A nanobody against a bacterial ArsR family regulator

The nanobody covered a two-part surface on a bacterial ArsR family transcriptional regulator. One part was helical, with polar and acidic side chains. Beside it lay a strand that ran into a short loop, offering exposed backbone and a hydrophobic side chain. All structures and binding changes described here are computational predictions, not experimental observations.

Target sequence: MAIIQQVEQPIDIPSTKAYAHLFHTLGDPTRLAIVQHLASGEHRVRDLRQHMGLAQSTVSKHVSYLVECGLLTARIEGRSTWYSLADPALLRTLISATEKVLEATGKPARLGPHLHKSGVLPSTSESSAAATHLGGK

Starting nanobody: QVQLVESGGGLVQAGGSLRLSCAASGFRSFRYVIYWYRQAPGKEREWVAAINADGSDIEYADSVKGRFTISRDNAKNTVYLQMNSLKPEDTAVYYCYVDLGEEYWGQGTQVTVSA

Predicted structure:
């Protein structure tokens, strides 16, 4: 009798879901715009709302997705919460890899200067990629 | 489905102590800022304390500073409020609240401080 010796290489479902969750979180133009604002410094939700022209509940919902994914951290000041990127250098590494993929697929694009690696100045003013428009008002 | 359950309230004499717990469930990741609020009868909810995800940043309302201590145990998805030197004006229903949460309040736990 043969014992089943062939082990199928299973897809690691939990790891696949974790990657999908991260990419889904970043796969939104509004959330990418929030990331770009936060790359320039910490913001309250009301500051983000004013910059983006969105309702506070809309901004809060997007910020909560970024928080739950571990991309943001918070500093508390009295009754106010100031959000910032949890690891700006790590996120810049991901964005740099994404820029290479966009270039390889014929769609070169750059996000804002604060997301470029190592303080290298952006080479073009066209590098802002996130849509800045009113949502859900 | 997100749930917040407060516990640890009760009746205590002025000068006494209580420890409140806020047990959270249903979050994909417990990385939120957690607030404690309180509401005395006939009054609006009042902010009391807040703690960020890793506990590295903590703030208190002036009325409780030095008397209350907020902490969290992320392995248990639980936030605590240690309340010392209680005063009758601390009498309220105490709620925990998830930052950025839309209407995610617990049911509250009653704290009554007798003179």
């Amino acid at each position: 009798m043969a014992i089943i010796q062939q082990v199928e290489q299973p897809i690691d479902i939990p790891s696949t879901k974790a990657y999908a969750h991260l990419f889904h979180t970043l796969g939104d133009p509004t959330r990418l715009a929030i990331v770009q604002h936060l790359a320039s410094g910490e913001h309250r939700v009301r500051d983000l709302r004013q910059h983006m022209g969105l309702a506070q509940s809309t901004v809060s919902k997007h910020v909560s997705y970024l928080v739950e994914c571990g991309l943001l951290t918070a500093r508390i000041e009295g009754r106010s919460t100031w959000y910032s990127l949890a690891d700006p250098a790590l996120l810049r590494t991901l964005i740099s890899a994404t820029e290479k993929v966009l270039e390889a697929t014929g769609k070169p694009a750059r996000l804002g200067p604060h997301l470029h690696k190592s303080g290298v100045l952006p080479s073009t003013s066209e590098s802002s990629a996130a849509a800045t428009h009113l949502g859900g008002k | 489905q997100v749930q917040l359950v407060e516990s640890g309230g009760g009746l205590v004499q002025a000068g006494g102590s209580l420890r409140l717990s806020c047990a959270a469930s249903g979050f994909r990741s417990f990385r939120y800022v957690i607030y404690w609020y309180r509401q005395a009868p006939g009054k609006e909810r009042e902010w009391v304390a807040a703690i960020n995800a890793d506990g590295s940043d903590i703030e208190y309302a002036d009325s409780v500073k030095g008397r209350f201590t907020i902490s969290r145990d992320n392995a248990k998805n639980t936030v605590y409020l240690q309340m010392n030197s209680l005063k009758p004006e601390d009498t309220a229903v105490y709620y925990c609240y998830v930052d950025l949460g839309e209407e995610y309040w617990g049911q509250g736990t009653q704290v009554t401080v007798s003179a």

Numbering is sequential along each chain, with no antibody scheme applied. At the start, the binder's CDR1 lay against the target's helical residues His21, Ser64, Val67 and Glu68, with CDR3 nearby at Ser60 to Ser64. CDR2 gathered around Ile76 of the target's strand, and the binder's framework residue Trp47 rested on the target's loop at Gly78 and Arg79. Each step was made on, and compared with, the best design so far, here called the reference.

The first step, Y35L in CDR1, was predicted to impair binding greatly. The binder's Tyr35 had hydrogen-bonded to the target's Thr81, which leucine cannot do, and the variant had no reliable docked position. The lost bond may have mattered, but so may the placement of a branched, nonpolar group beside a polar residue.

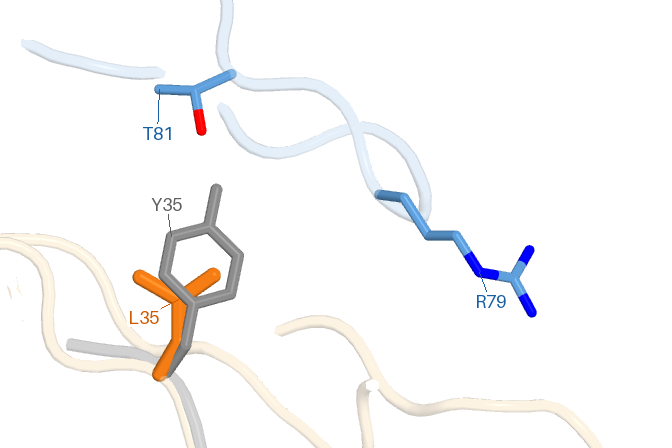
Y35L near the target's Arg79 and Thr81, overlaid on the earlier pose, with the old side chain gray, the new one orange and target residues blue. Throughout, dashed lines are the polar contacts of just the one model drawn; the text follows the consensus of the predictions, so the two can differ.

With L100T in CDR3, the modelled interface deteriorated sharply. The binder's Leu100 had packed against the target's Ser60, Val63, Ser64 and Tyr83. Threonine is shorter and more polar, so it probably could not fill that partly hydrophobic patch, although the model placed the variant too uncertainly to show this.

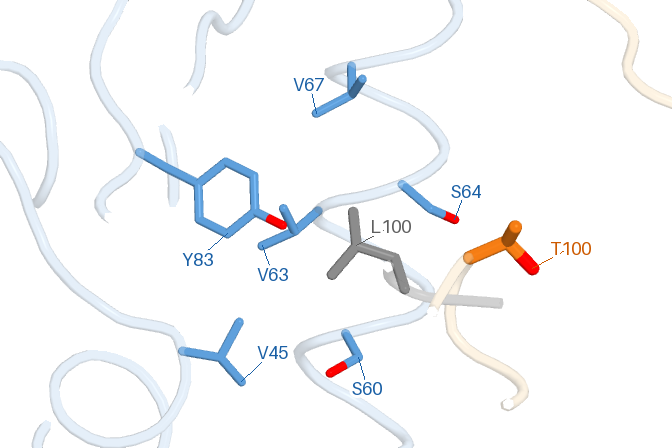
L100T among the target's Val45, Ser60, Val63, Ser64, Val67 and Tyr83.

Y32L, in CDR1, was predicted to impair binding severely. The binder's Tyr32 had lain across the target's Ser64, Val67 and Glu68 and hydrogen-bonded to Glu68. Leucine offers neither a flat ring nor a hydroxyl, and no dependable complex emerged. Hydrophobicity alone seemed insufficient on this part of the helix.

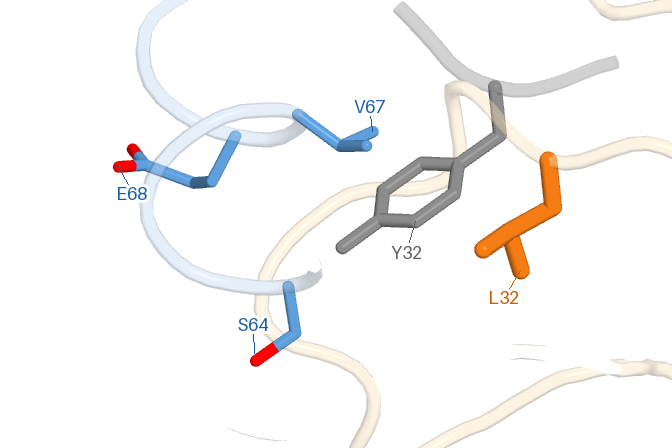
Y32L beside the target's Ser64, Val67 and Glu68.

The next step made the CDR1 change R31Y, and the modelled interface deteriorated badly. The binder's Arg31 had hydrogen-bonded to the backbone of the target's Glu68 and packed on Gly70. Exposed carbonyls at a helix end suit a long, positively charged donor, a role that a rigid tyrosine presumably could not fill. The variant's placement was unresolved.

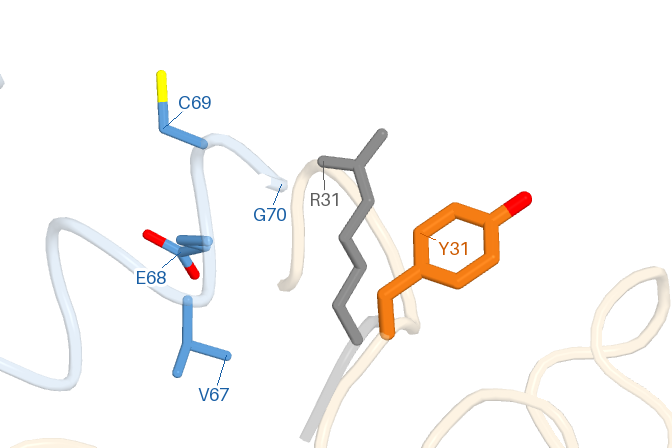
R31Y overlaid on the earlier pose, near the target's Val67, Glu68, Cys69 and Gly70.

S29N and Y35Q, made together in CDR1, were predicted to improve binding greatly. The binder's Ser29 had only packed on the target's Glu68, whereas Asn29 also hydrogen-bonded to both its side chain and its backbone. Gln35 gave up the bond to the target's Thr81 and found no lasting partner. Elsewhere, the binder's Arg28 gained a salt bridge to Glu68, its Tyr32 traded the bond to Glu68 for one to the target's Ser64 backbone, and its Glu59 gained packing on the target's Gly78.

The richer network around Glu68 was a plausible cause, but neither change was tested alone. The bond to Thr81 was evidently dispensable in this setting, so its loss may not fully explain the result with leucine. Both changes entered the reference.

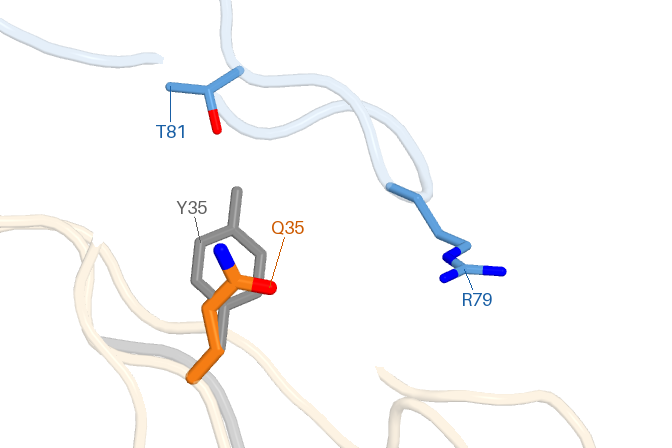
Y35Q with the target's Arg79 and Thr81.

E59S, in CDR2, was predicted to improve binding, and it too was carried forward. The binder's Glu59 had packed on the target's Ile76 and Gly78. Ser59 kept the contact with Gly78 and added a hydrogen bond to its backbone. Glycine leaves the main chain accessible, which probably suited a short hydroxyl better than a long carboxylate.

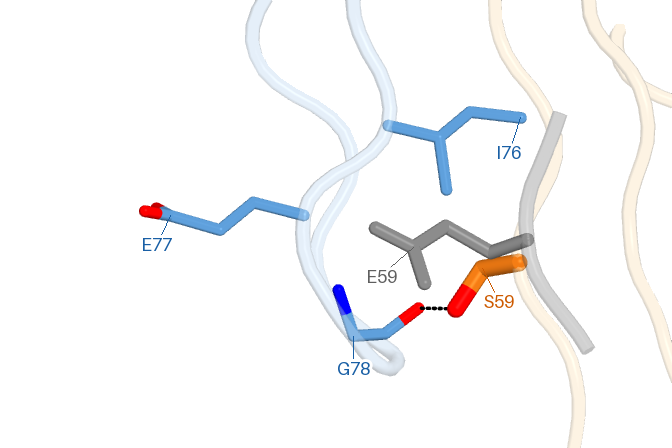
E59S beside the target's Ile76, Glu77 and Gly78.

When Y32G in CDR1 was combined with I51F in CDR2, the modelled interface deteriorated greatly. Glycine removed the binder's ring that had covered the target's Ser64, Val67 and Glu68, while phenylalanine enlarged a residue that had only grazed the target's Ile76. No trustworthy arrangement was found. Lost packing or added bulk could each have been responsible, and the step did not separate them.

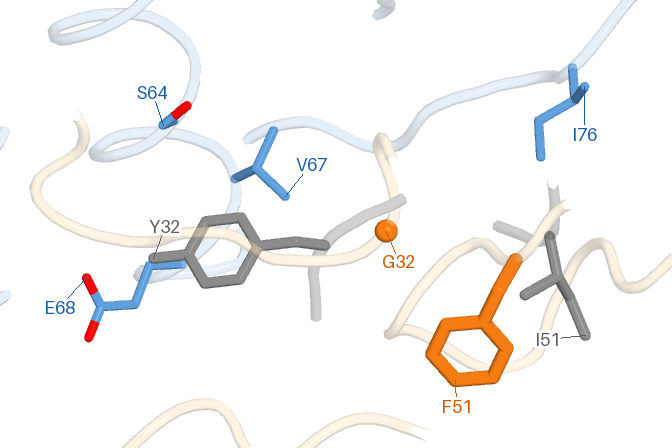
Y32G and I51F with the target's Ser64, Val67, Glu68 and Ile76.

N29Y, in CDR1, was predicted to impair binding by a wide margin. The hydrogen bonds from the binder's Asn29 to the target's Glu68 disappeared, and Tyr29 held no consistent contact. The binder's Arg28 also lost the target's His21, and its Leu100 stopped packing on the target's Ser64. New packing of the binder's Arg31 on the target's Val67 and Glu68 did not compensate. A compact amide apparently fitted where a large ring could not.

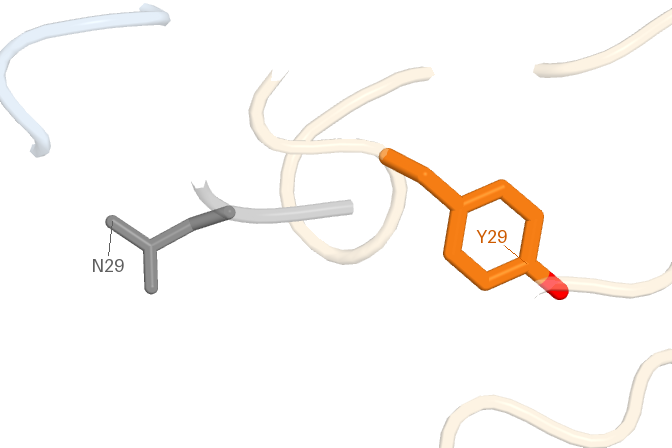
N29Y with the old binder overlaid on the new pose, where no target residue is near enough to be drawn.

D99N, in CDR3, left predicted binding essentially unchanged, and the reference kept aspartate. The binder's Asp99 had hydrogen-bonded to the target's Ser60, whereas the similarly sized but neutral Asn99 merely brushed it. Neither that bond nor the charge appeared to contribute much.

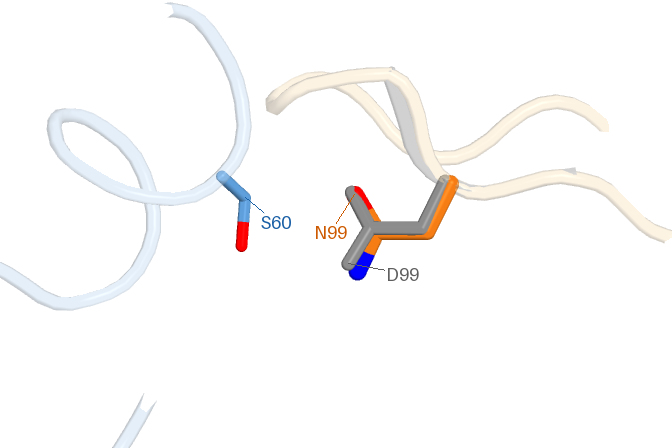
D99N beside the target's Ser60.

After D57R in CDR2, the modelled interface deteriorated markedly. The binder's Asp57 had packed on the target's Arg75 and Ile76 and hydrogen-bonded to the Ile76 backbone. The variant could not be placed with confidence. A long, positive side chain next to Arg75 may have brought both crowding and repulsion.

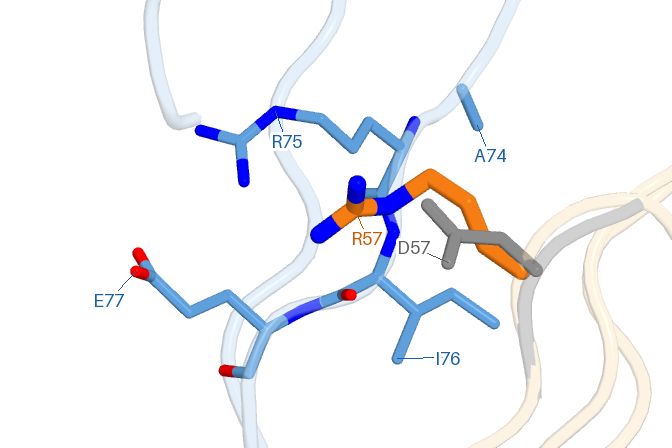
D57R overlaid on the earlier pose, along the target's Ala74, Arg75, Ile76 and Glu77.

The pairing of N29T in CDR1 with N52Q in CDR2 was predicted to impair binding heavily. The binder's Asn29 had bonded to the target's Glu68, and its Asn52 had bonded to the target's Ala74 backbone while packing on Ile76. Both replacements stayed polar but altered reach, and no convincing complex formed. These bonds may need precise geometry, though either change could have caused the loss.

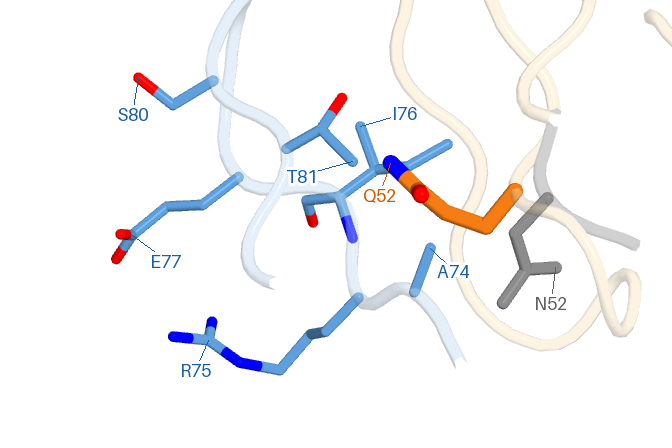
N52Q overlaid on the earlier pose, with the target's Ala74 to Glu77, Ser80 and Thr81.

V33F, in CDR1, made the modelled interface deteriorate severely. The binder's Val33 had packed on the target's Ile76, pairing small aliphatic surfaces. With phenylalanine the docking became uncertain, suggesting that there was too little room for a ring against the strand.

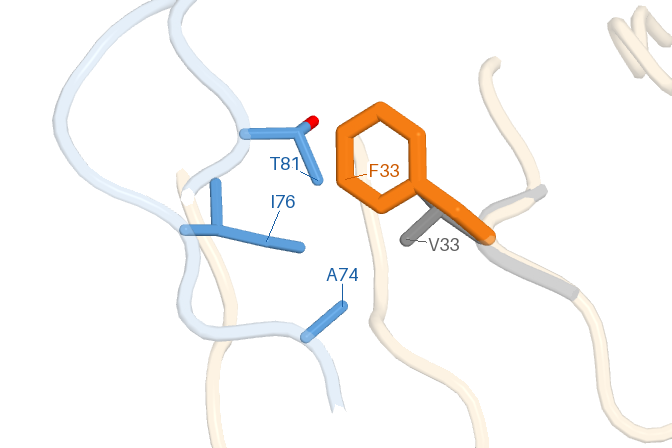
V33F overlaid on the earlier pose, near the target's Ala74, Ile76 and Thr81.

The CDR1 change R31K was predicted to impair binding. The binder's Arg31 had bonded to the backbone of the target's Glu68 and packed on Gly70, but Lys31 only skimmed Val67, Glu68 and Gly70. Since the charge was preserved, arginine's reach and broad hydrogen-bonding group were the likelier assets, consistent with the result for tyrosine.

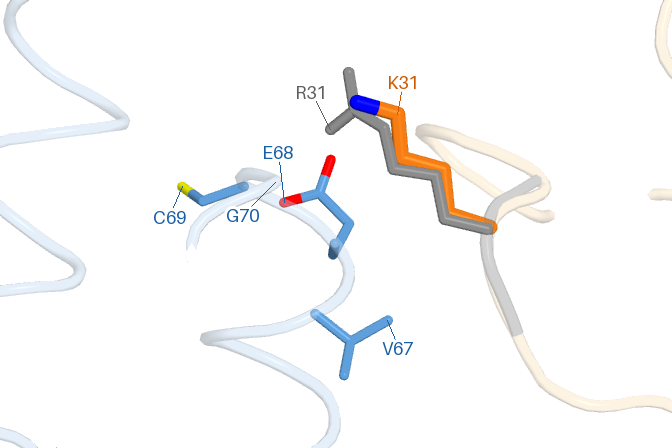
R31K near the target's Val67, Glu68, Cys69 and Gly70.

With D57S in CDR2, the modelled interface improved, and this variant became the reference. Like aspartate, the binder's Ser57 packed on the target's Arg75 and Ile76 and bonded to the Ile76 backbone. The binder's Asn52 gained packing on the target's Ala74 and its Ser59 on Ile76, while its Tyr32 lost the bond to the target's Ser64 backbone. The smaller side chain may have let CDR2 settle closer to the strand, and a negative charge opposite Arg75 was evidently not needed.

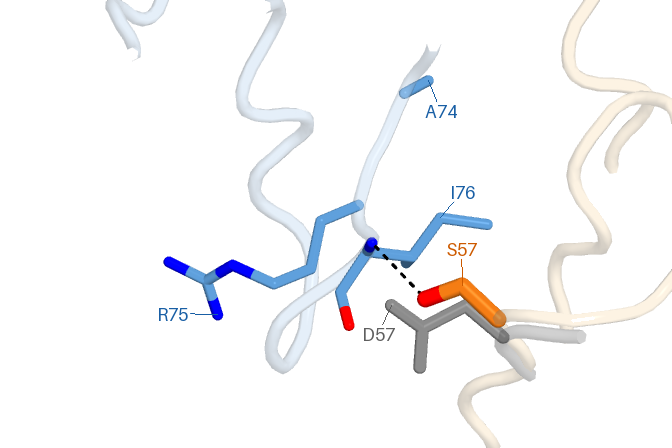
D57S beside the target's Ala74, Arg75 and Ile76.

I51W, in CDR2, was predicted to impair binding drastically, and the variant had no well-defined position on the target. The binder's Ile51 had made only glancing contact with the target's Ile76, so lost contacts did not explain the result. This residue usually faces a nanobody's core, where tryptophan could have distorted the support for CDR2.

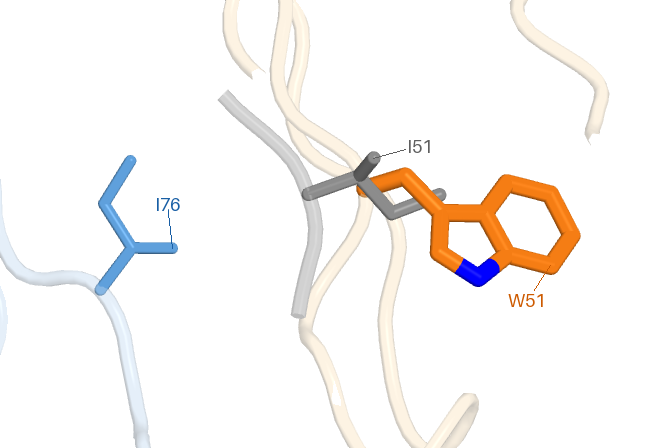
I51W with the target's Ile76.

For V33T in CDR1 together with S57R in CDR2, the modelled interface deteriorated steeply, leaving no credible pose. Threonine put a hydroxyl where the binder's Val33 had packed on the target's Ile76, and arginine replaced the small serine bonded to that residue's backbone. Arginine at position 57 had already been damaging alone, so little could be concluded about threonine.

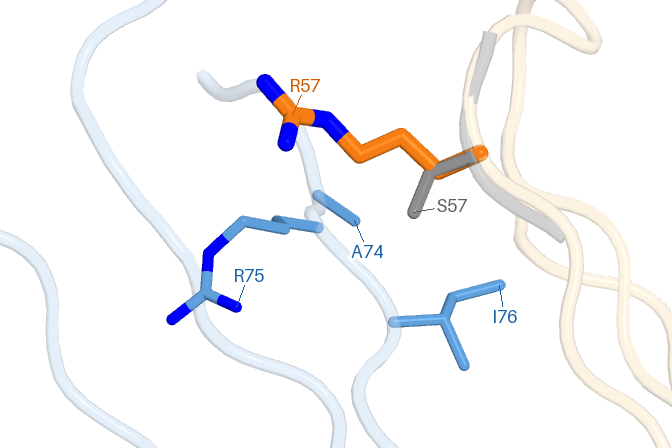
S57R overlaid on the earlier pose, near the target's Ala74, Arg75 and Ile76.

V33I, in CDR1, was predicted to impair binding. The binder's Ile33 packed on the target's Ala74 and Tyr83 instead of Ile76. The binder's Arg28 lost its salt bridge and packing with the target's Glu68, and its Arg31 shifted its packing from the target's Gly70 to Glu68. Even one extra carbon seemed enough to displace CDR1, echoing the larger loss with phenylalanine.

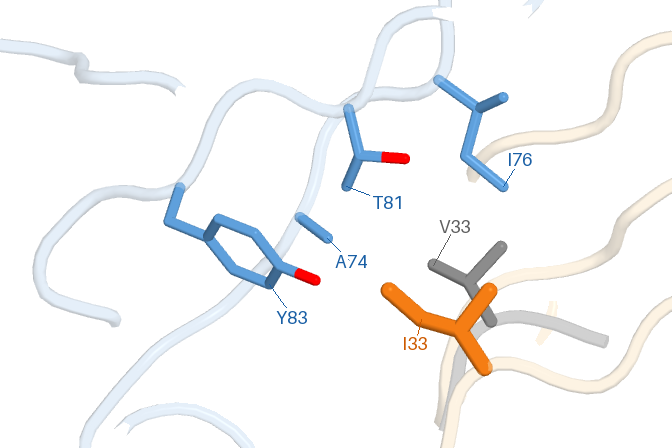
V33I among the target's Ala74, Ile76, Thr81 and Tyr83.

The best design carried S29N, Y35Q, D57S and E59S. It was predicted to bind far better than the starting nanobody, and its interface was modelled with confidence.

Final nanobody: QVQLVESGGGLVQAGGSLRLSCAASGFRNFRYVIQWYRQAPGKEREWVAAINADGSSISYADSVKGRFTISRDNAKNTVYLQMNSLKPEDTAVYYCYVDLGEEYWGQGTQVTVSA

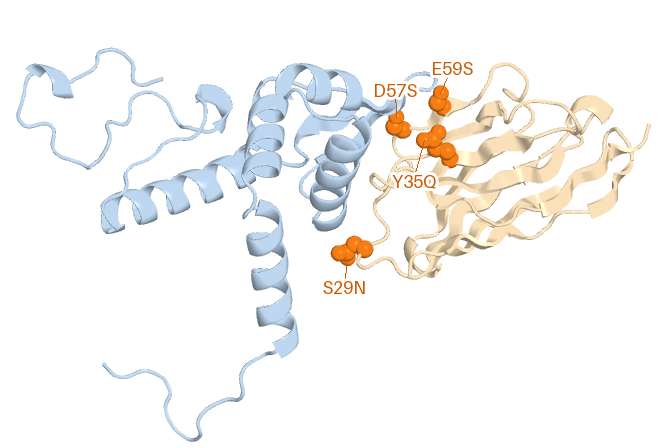
The whole final complex, with the target pale blue, the binder pale orange and the side chains that differ from the start shown as orange spheres.

Overall, the predictions favored a binder that held two target residues, Glu68 on the helix and Ile76 on the strand. Around Glu68 they favored hydrogen-bond donors of the right reach: the binder's Arg28 for the salt bridge and the target's neighboring His21, Asn29 for the side chain and backbone, and Arg31 for the backbone at the helix end. The binder's aromatic Tyr32 and aliphatic Leu100 supplied packing along the same helix.

Around the target's Ile76, the predictions favored compact side chains. The binder's Val33 and Ala50 provided nonpolar contact, while its Asn52, Ser57 and Ser59 bonded to the target's backbone at Ala74, Ile76 and Gly78, and its Trp47 covered the loop. Binder position 99 accepted an acid or an amide, and position 35 needed no steady target contact when it held glutamine alongside Asn29.

The predictions argued against large aromatics at binder positions 29, 31, 33 and 51, arginine at 57, leucine at 32 or 35, and threonine at 100. Even the conservative R31K and V33I were disfavored, which suggested that exact shape mattered on this surface as well as charge and hydrophobicity.